The target is a ribosomal L7Ae/L30e/S12e/Gadd45 family protein from Oscillospiraceae, or possibly one domain of it.

Target sequence: MNYREKFFNLFTMCAKSGSLAKGFDVSKESVTGGKAACVMVTSDVSPKTLKETAFMCKSHGEVPLVELPFTMEDIGNSIGRKAGVMAVCDAGFARKLREYAEQAREENNV

Starting nanobody, numbered sequentially along the chain: QVQLVESGGGLVQVGGSLRLSCVVSGSDISSGFNGWYRQAPGKRREMVADIVGSSITFYAGSVKGRFTISRDNAKKTSYLQMNNVKPEDTGVYYCRLNVFKDYWGQGTQVTVSS

Backbone model:
């Protein structure tokens, strides 16, 4: 099982457990409320969205920002809803999802 | 297992330039916050520059326009280009990676002489 498959298997478990905030506004609430362990952005978010998300994370406790090598379409295929910005509200999920995303990026030489 | 190793420090004349490097092992540097901090004798360690994502940067007001943070993700290396240095830039410069936990390098001394 490659790291893309490992990522999406864990990602769907994270979503089903209620530990995934989907969309910019809900993710911001999770960050400002101290619930977010990391914020994830898809590869196809606009530069404006990336900048706003980075400032949000910096301003509220330096929550880690993870740029995924996956698109909004990939997210939608996995959990039935497209999202460009997400917050992971469980530290265990956040750490592993980041590790799998890094490994998936390195496998594709991207 | 994460290690950060700074290099490039030394003596530099007022108005001169210096480039610091930080090689990171054991972690990707594109997640979280990768940056540079400095500490002068008798002072608190302060943020100099941070980078998050592919291009989003933050600078201390005292270095804005003079210092530039950059990185090469493939080489897992962060850089701080220091231009037009001033005596108040003297201190130990530390590389930082904050991804779920703070990681720090050993520091590299920068001394600005007149």
């Amino acid at each position: 099982m490659n790291y893309r498959e490992k990522f999406f298997n864990l990602f769907t478990m994270c979503a089903k457990s209620g530990s995934l905030a989907k969309g910019f506004d809900v993710s911001k609430e999770s960050v400002t409320g101290g619930k977010a362990a990391c914020v994830m952005v898809t590869s196809d978010v606009s530069p404006k969205t990336l900048k706003e998300t980075a400032f949000m994370c910096k301003s509220h406790g330096e929550v880690p920002l993870v740029e995924l090598p996956f698109t909004m379409e990939d997210i939608g295929n996995s959990i039935g809803r497209k999202a460009g910005v997400m917050a992971v509200c469980d530290a265990g999920f956040a750490r592993k999802l980041r590790e799998y995303a890094e490994q998936a990026r390195e496998e594709n030489n991207v | 297992q994460v290690q950060l190793v700074e290099s490039g420090g030394g003596l530099v004349q007022v108005g001169g330039s210096l480039r610091l490097s930080c090689v990171v092992s054991g972690s990707d540097i594109s997640s979280g916050f990768n940056g540079w901090y400095r500490q002068a004798p008798g002072k608190r360690r302060e943020m100099v520059a941070d980078i998050v994502g592919s291009s989003i940067t933050f600078y201390a007001g005292s270095v804005k326009g003079r210092f530039t943070i950059s990185r090469d993700n493939a080489k897992k290396t962060s850089y701080l280009q220091m231009n037009n240095v001033k005596p108040e830039d003297t201190g130990v410069y530390y590389c930082r990676l904050n991804v779920f936990k703070d990681y720090w390098g050993q520091g590299t001394q920068v001394t600005v002489s007149s």

Every structure and effect reported here comes from computational prediction rather than measurement.

## Design 1: position 33

The first substitution is phenylalanine 33 to leucine, in the binder's CDR1 loop, where the ring rests against the target's Cys57, Lys58 and Glu62. With leucine, the predicted complex seems far more loosely bound. No reliable binding arrangement emerges, so one can only infer that a branched side chain fits here less well than a flat ring.

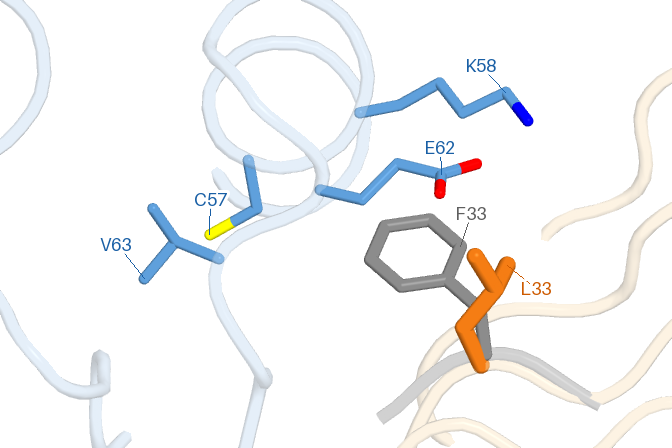
Phenylalanine 33 (gray) to leucine (orange), overlaid on the earlier pose, with target Cys57, Lys58, Glu62 and Val63 (blue). Dashes in these pictures mark polar contacts in a single prediction; the discussion ignores those that don't recur across predictions.

## Design 2: position 58

Phenylalanine 58 to serine alters a CDR2 residue that lies against the target's Phe55 and Lys58. The substitution pushes predicted binding sharply downward. The binder cannot be placed with confidence, perhaps because serine offers so little nonpolar surface.

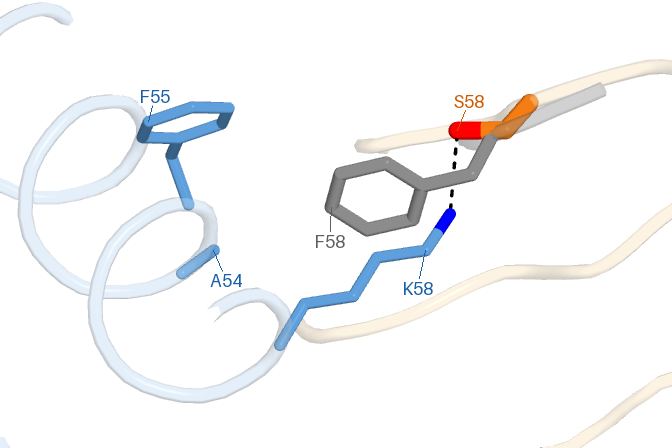
Phenylalanine 58 to serine, with target Ala54, Phe55 and Lys58.

## Design 3: position 56

Isoleucine 56 to leucine reshapes a CDR2 side chain touching Lys51 and Ala54 on a target helix. It is expected to weaken binding. Leucine reaches only Ala54, and the binder's Val52 loses the target's Leu65. Since the two side chains are isomers, shape probably makes the difference.

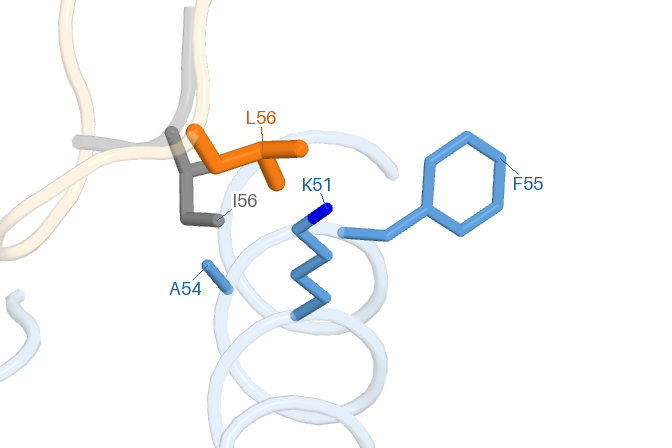
Isoleucine 56 to leucine, with target Lys51, Ala54 and Phe55.

## Design 4: positions 54 and 100

Here serine 54 to arginine and phenylalanine 100 to valine are examined. The serine's backbone hydrogen-bonds to the target's Glu67, while the CDR3 phenylalanine nestles among the target's Cys38, Pro64, Ala94, Arg95 and Arg98. Predicted binding is diminished. Arginine keeps the backbone bond but brings positive charge near the target's Arg105, and valine retains only Ala94 and Arg95. Either repulsion or lost packing could be responsible.

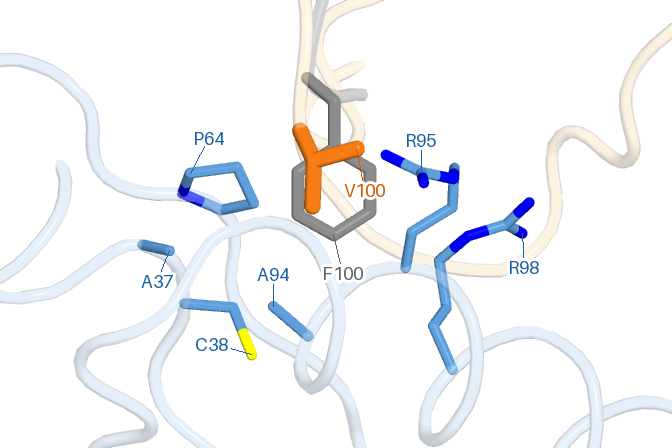
Phenylalanine 100 to valine, with target Cys38, Pro64, Ala94, Arg95 and Arg98.

## Design 5: positions 31 and 50

This design combines serine 31 to proline with aspartate 50 to glutamate. Ser31 hydrogen-bonds to the target's Arg98, and Asp50, in CDR2, forms a salt bridge with the target's Lys58 near its Glu62. The modelled complex seems much looser, and its arrangement is uncertain. Proline removes hydrogen-bond donors and glutamate carries the charge farther out, but their effects cannot be separated.

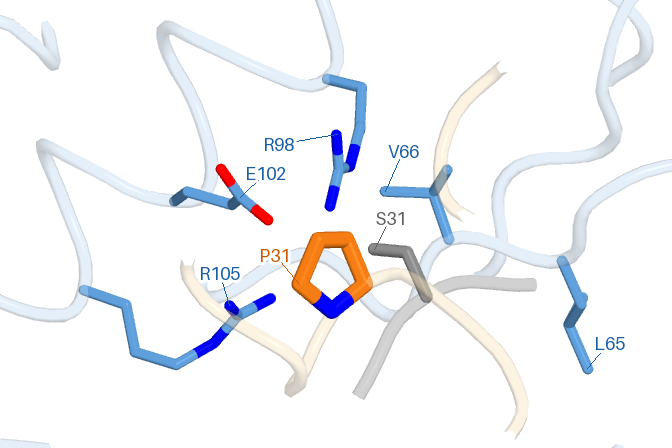
Serine 31 to proline, overlaid on the earlier pose, with target Leu65, Val66 and Arg98.

## Design 6: positions 30 and 58

Serine 30 to aspartate replaces a hydrogen-bond partner of the target's Arg105, and phenylalanine 58 to methionine replaces the ring against the target's Phe55 and Lys58. Together they drive predicted binding steeply downward. Without a dependable pose, the contacts cannot say why.

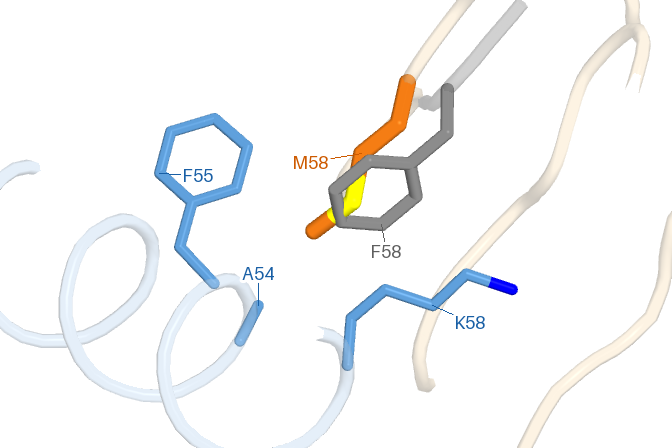
Phenylalanine 58 to methionine, with target Ala54, Phe55 and Lys58.

## Design 7: positions 53 and 54

Glycine 53 to threonine accompanies serine 54 to aspartate. The glycine grazes the target's Glu67, which the serine binds through its backbone. The pair is expected to weaken binding greatly, and no convincing complex forms. Aspartate may repel Glu67, or threonine may strain a loop that relies on glycine's flexibility.

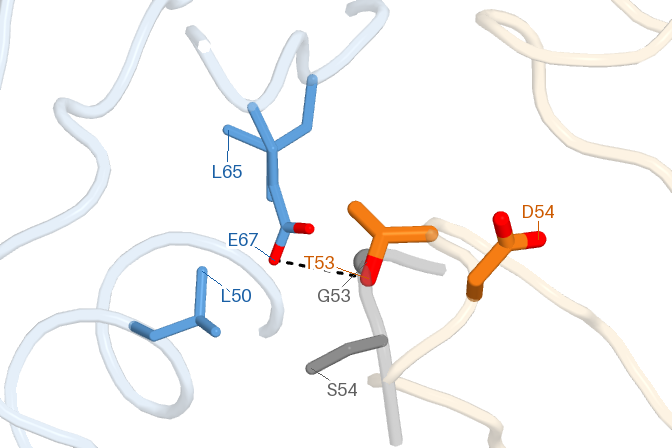
Glycine 53 to threonine and serine 54 to aspartate, with target Leu50, Leu65 and Glu67.

## Design 8: positions 50 and 56

Next come aspartate 50 to asparagine, at the salt bridge to the target's Lys58, and isoleucine 56 to arginine, against the target's Lys51 and Ala54. Predicted binding is greatly diminished, with no settled pose. The pair removes a negative charge and adds a positive one beside two target lysines, a plausible source of the loss.

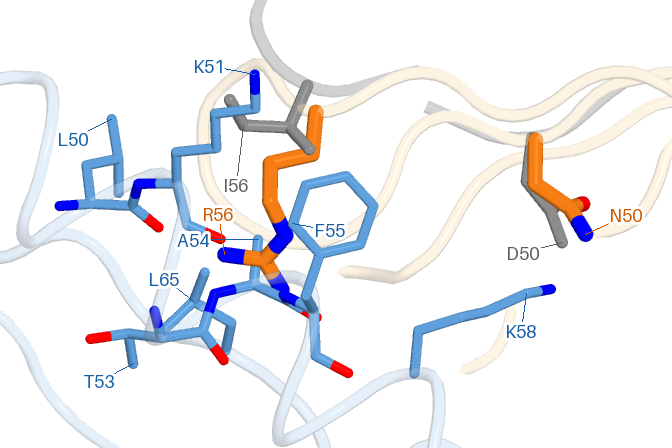
Aspartate 50 to asparagine and isoleucine 56 to arginine, overlaid on the earlier pose, with target Lys51, Ala54 and Lys58.

## Design 9: position 58

Phenylalanine 58 to leucine puts a smaller hydrophobic group where the ring meets the target's Phe55 and Lys58. The predicted complex seems far more loosely bound, and the starting design remains the incumbent. The binder's placement is unresolved. In this sequence context, the ring may supply packing the interface cannot spare.

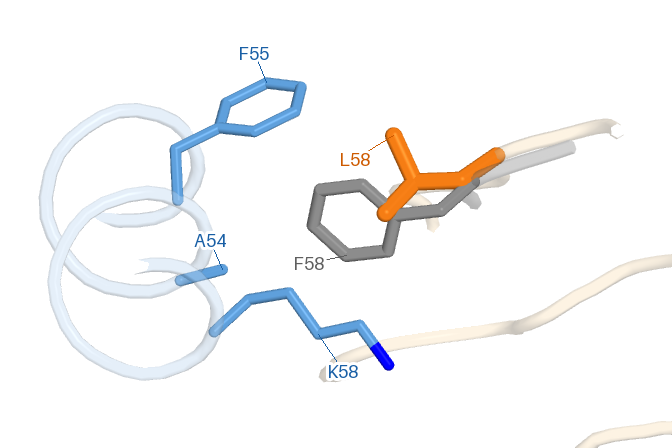
Phenylalanine 58 to leucine, with target Ala54, Phe55 and Lys58.

## Design 10: positions 28 and 33

Aspartate 28 to asparagine is paired with phenylalanine 33 to histidine. Asp28 sits against the target's like-charged Glu102, and Phe33 against its Cys57, Lys58 and Glu62. The pair pushes predicted binding strongly upward, and this design becomes the incumbent.

Asn28 still touches Glu102, now without a competing charge, and its backbone hydrogen-bonds to the target's Arg98. His33 preserves the ring's packing and adds hydrogen bonds to the target backbone at Glu62 and Val63. The backbone pairing with the target's Leu65 shifts from the binder's Gly32 to Ser31. Relieved repulsion and a polar ring both plausibly help, though neither is tested alone.

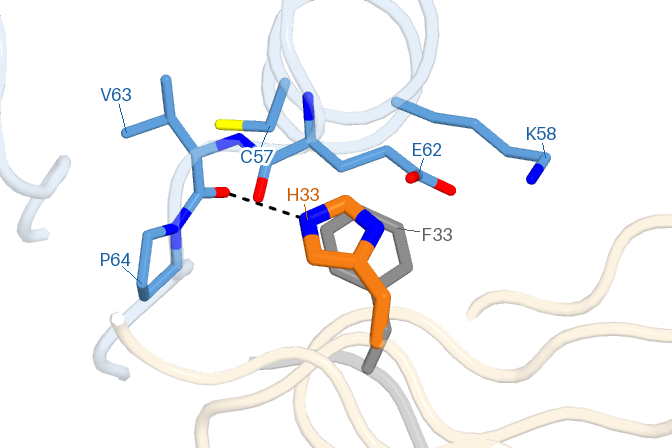
Phenylalanine 33 to histidine, with target Cys57, Lys58, Glu62 and Val63.

## Design 11: position 31

Serine 31 to leucine alters a residue that now pairs with the target's Leu65 backbone and hydrogen-bonds to its Arg98 and Glu102. The substitution is expected to weaken binding. Leucine makes no lasting contact, and the binder's Asn28 and His33 each lose an interaction. A bulky group without a hydroxyl apparently unsettles CDR1.

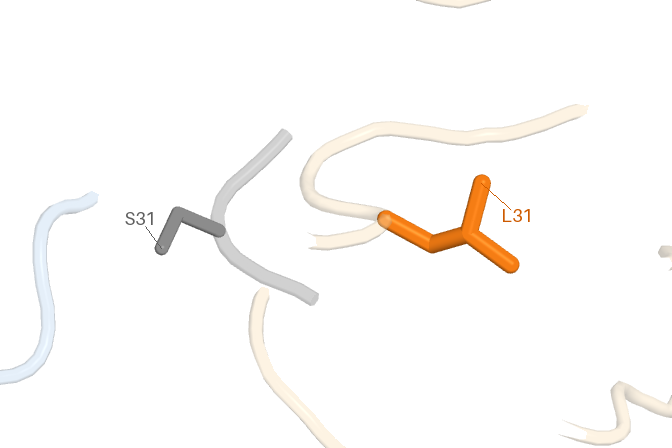
Serine 31 to leucine, with the earlier binder overlaid on the new pose and no target residues drawn.

## Design 12: position 50

Here aspartate 50 to asparagine is examined alone. The aspartate forms a salt bridge with the target's Lys58 but also lies near its Glu62. Predicted binding is greatly diminished. Asparagine only brushes those residues, and the binder's Val52 loses Lys58 too. Because the shape hardly changes, attraction to Lys58 likely outweighs repulsion from Glu62.

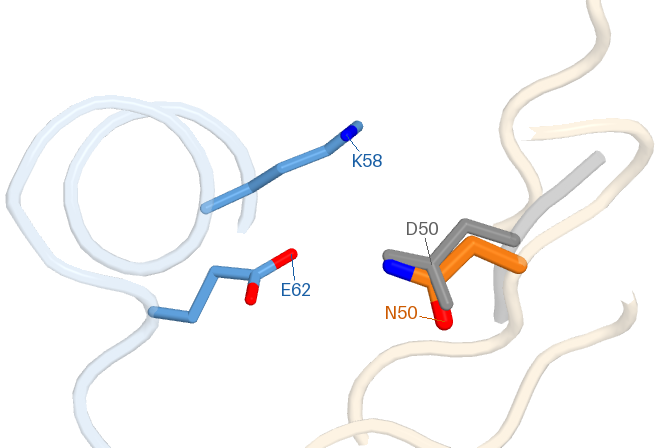
Aspartate 50 to asparagine, with target Lys58 and Glu62.

## Design 13: position 54

Serine 54 to asparagine changes a residue that now bonds to the target's Glu67 through both backbone and side chain. With asparagine, the modelled complex seems more tightly bound, making this the incumbent. Asn54 keeps the backbone bond and lies against Glu67, which gains a bond from the binder's Ser55 backbone. The binder's Ser30 adds bonds to the target's Arg98 and Glu102, although Ser31 loses its bond to Arg98. A neutral amide may help both loops settle.

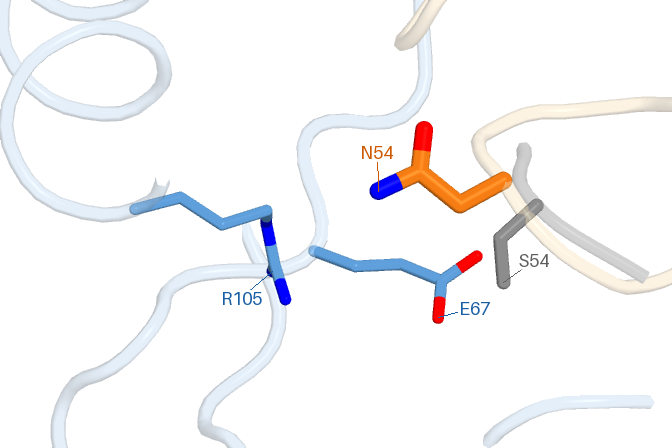
Serine 54 to asparagine, with target Glu67 and Arg105.

## Design 14: positions 58 and 98

Phenylalanine 58 to leucine is combined with asparagine 98 to lysine, in CDR3. The ring touches the target's Ala54, Phe55 and Lys58, and the asparagine hydrogen-bonds to its Glu62. The pair pushes predicted binding upward and is carried into the new incumbent.

Leucine touches only the target's Lys58, which gains a hydrogen bond from the binder's framework Tyr37. The binder's new Lys98 bonds to the backbone of Glu62, where positive charge may be welcome. The same leucine fared badly in design 9, so either the lysine compensates or the intervening substitutions make the ring dispensable.

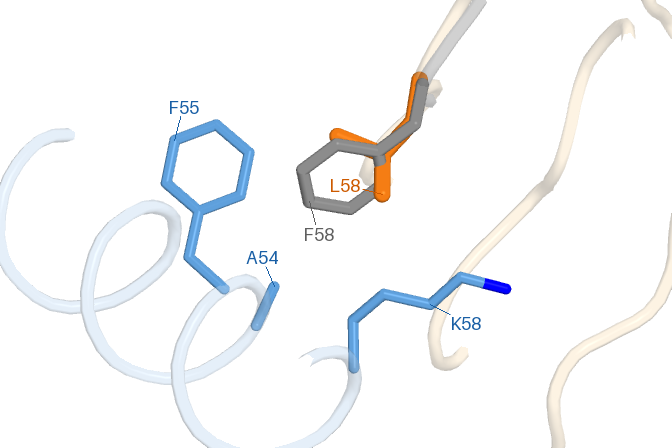
Phenylalanine 58 to leucine, with target Ala54, Phe55 and Lys58.

## Design 15: positions 33 and 56

Histidine 33 to asparagine accompanies isoleucine 56 to phenylalanine. His33 packs against the target's Cys57, Lys58 and Glu62 and bonds to its backbone, while Ile56 touches its Leu50, Lys51 and Ala54. The pair is expected to weaken binding severely. Asparagine makes only glancing contacts, phenylalanine misses Leu50, and the binder's residues 28, 30 and 31 lose backbone bonds. This suggests the histidine ring steadies CDR1, though phenylalanine may share the blame.

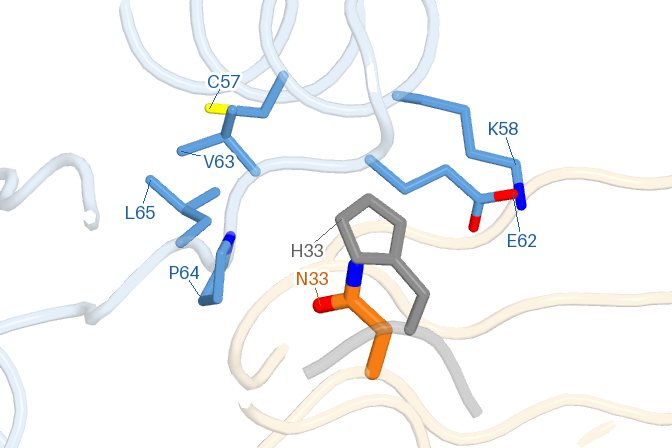
Histidine 33 to asparagine, with target Cys57, Lys58, Glu62, Val63 and Leu65.

## Design 16: positions 55 and 100

Here the substitutions are serine 55 to aspartate and phenylalanine 100 to leucine. Ser55 hydrogen-bonds to the target's Glu67, and Phe100 sits among its Pro64, Ala94, Arg95 and Arg98. Predicted binding is greatly diminished, and no trustworthy pose remains. An acid facing Glu67 and a smaller side chain at 100 echo designs 7 and 4, and either could matter.

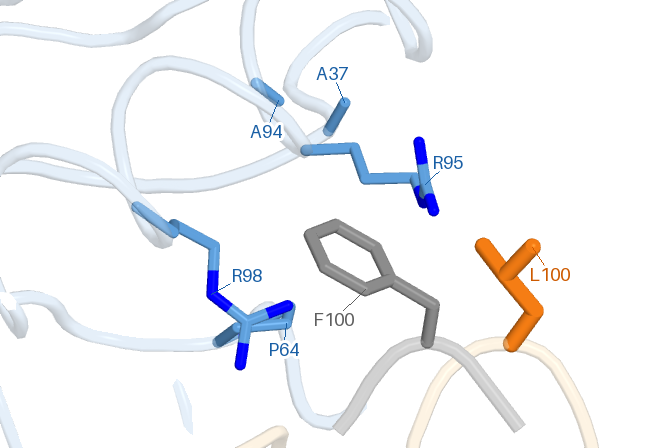
Phenylalanine 100 to leucine, with target Pro64, Ala94, Arg95 and Arg98.

## Design 17: positions 33 and 55

Histidine 33 to isoleucine replaces the ring bonded to the target backbone at Glu62 and Val63, and serine 55 to threonine enlarges a partner of the target's Glu67. The predicted complex seems more loosely bound. Threonine keeps the serine's bonds, whereas isoleucine loses both backbone bonds and contact with the target's Cys57, making it the likelier cause.

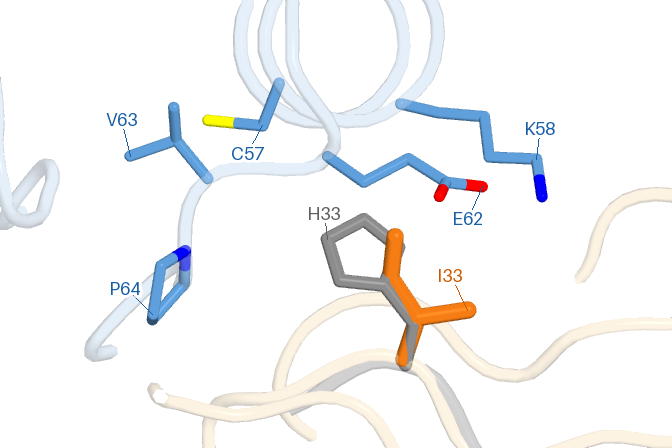
Histidine 33 to isoleucine, with target Cys57, Lys58, Glu62 and Val63.

## Design 18: positions 50 and 58

Aspartate 50 to glutamate and leucine 58 to tyrosine enlarge two residues that touch the target's Lys58, the first through a salt bridge. They push predicted binding far downward. The bridge and the contact from position 58 survive, but glutamate no longer packs against the lysine, and the binder's Asn28 and Ser30 lose backbone bonds to the target's Arg98. Added bulk at either site may shift the whole binder.

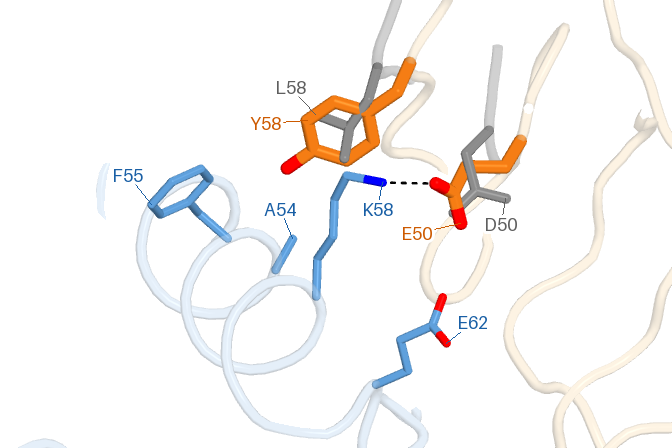
Aspartate 50 to glutamate and leucine 58 to tyrosine, with target Ala54, Phe55, Lys58 and Glu62.

## What the predictions favor

Design 14 is the best overall, carrying Asn28, His33, Asn54, Leu58 and Lys98. Its interface is modelled with confidence, and its predicted binding is far better than that of the starting design.

Final sequence: QVQLVESGGGLVQVGGSLRLSCVVSGSNISSGHNGWYRQAPGKRREMVADIVGNSITLYAGSVKGRFTISRDNAKKTSYLQMNNVKPEDTGVYYCRLKVFKDYWGQGTQVTVSS

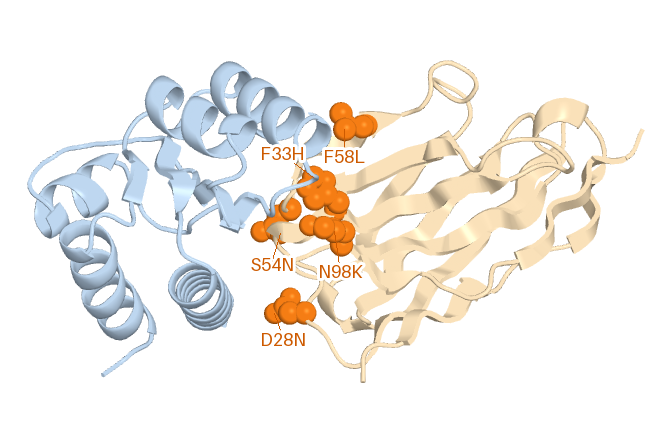
The final complex, with the target pale blue, the binder pale orange and the changed side chains as orange spheres.

The predictions favor a binder that grips the target's Lys58 and Glu62, using a short acid at binder position 50, a hydrogen-bonding ring at 33, and positive side chains at 96 and 98. Small, neutral polar residues at binder positions 28, 30 and 31 suit the target's Arg98 and Glu102, and similar residues at 54 and 55 suit its Glu67. Nonpolar packing comes from the binder's Val52 and Ile56 against the helix bearing the target's Ala54, and from the binder's Phe100 between the target's Pro64 and Arg95. Binder position 58 depends on context, with leucine accepted only alongside other substitutions.

The predictions argue against neutralizing the binder's Asp50, putting leucine at 31 or 56, or giving up the ring at 33. Less certainly, because these changes occur only in pairs, they also disfavor lengthening residue 50, shrinking residue 100 and placing acids opposite the target's Glu67.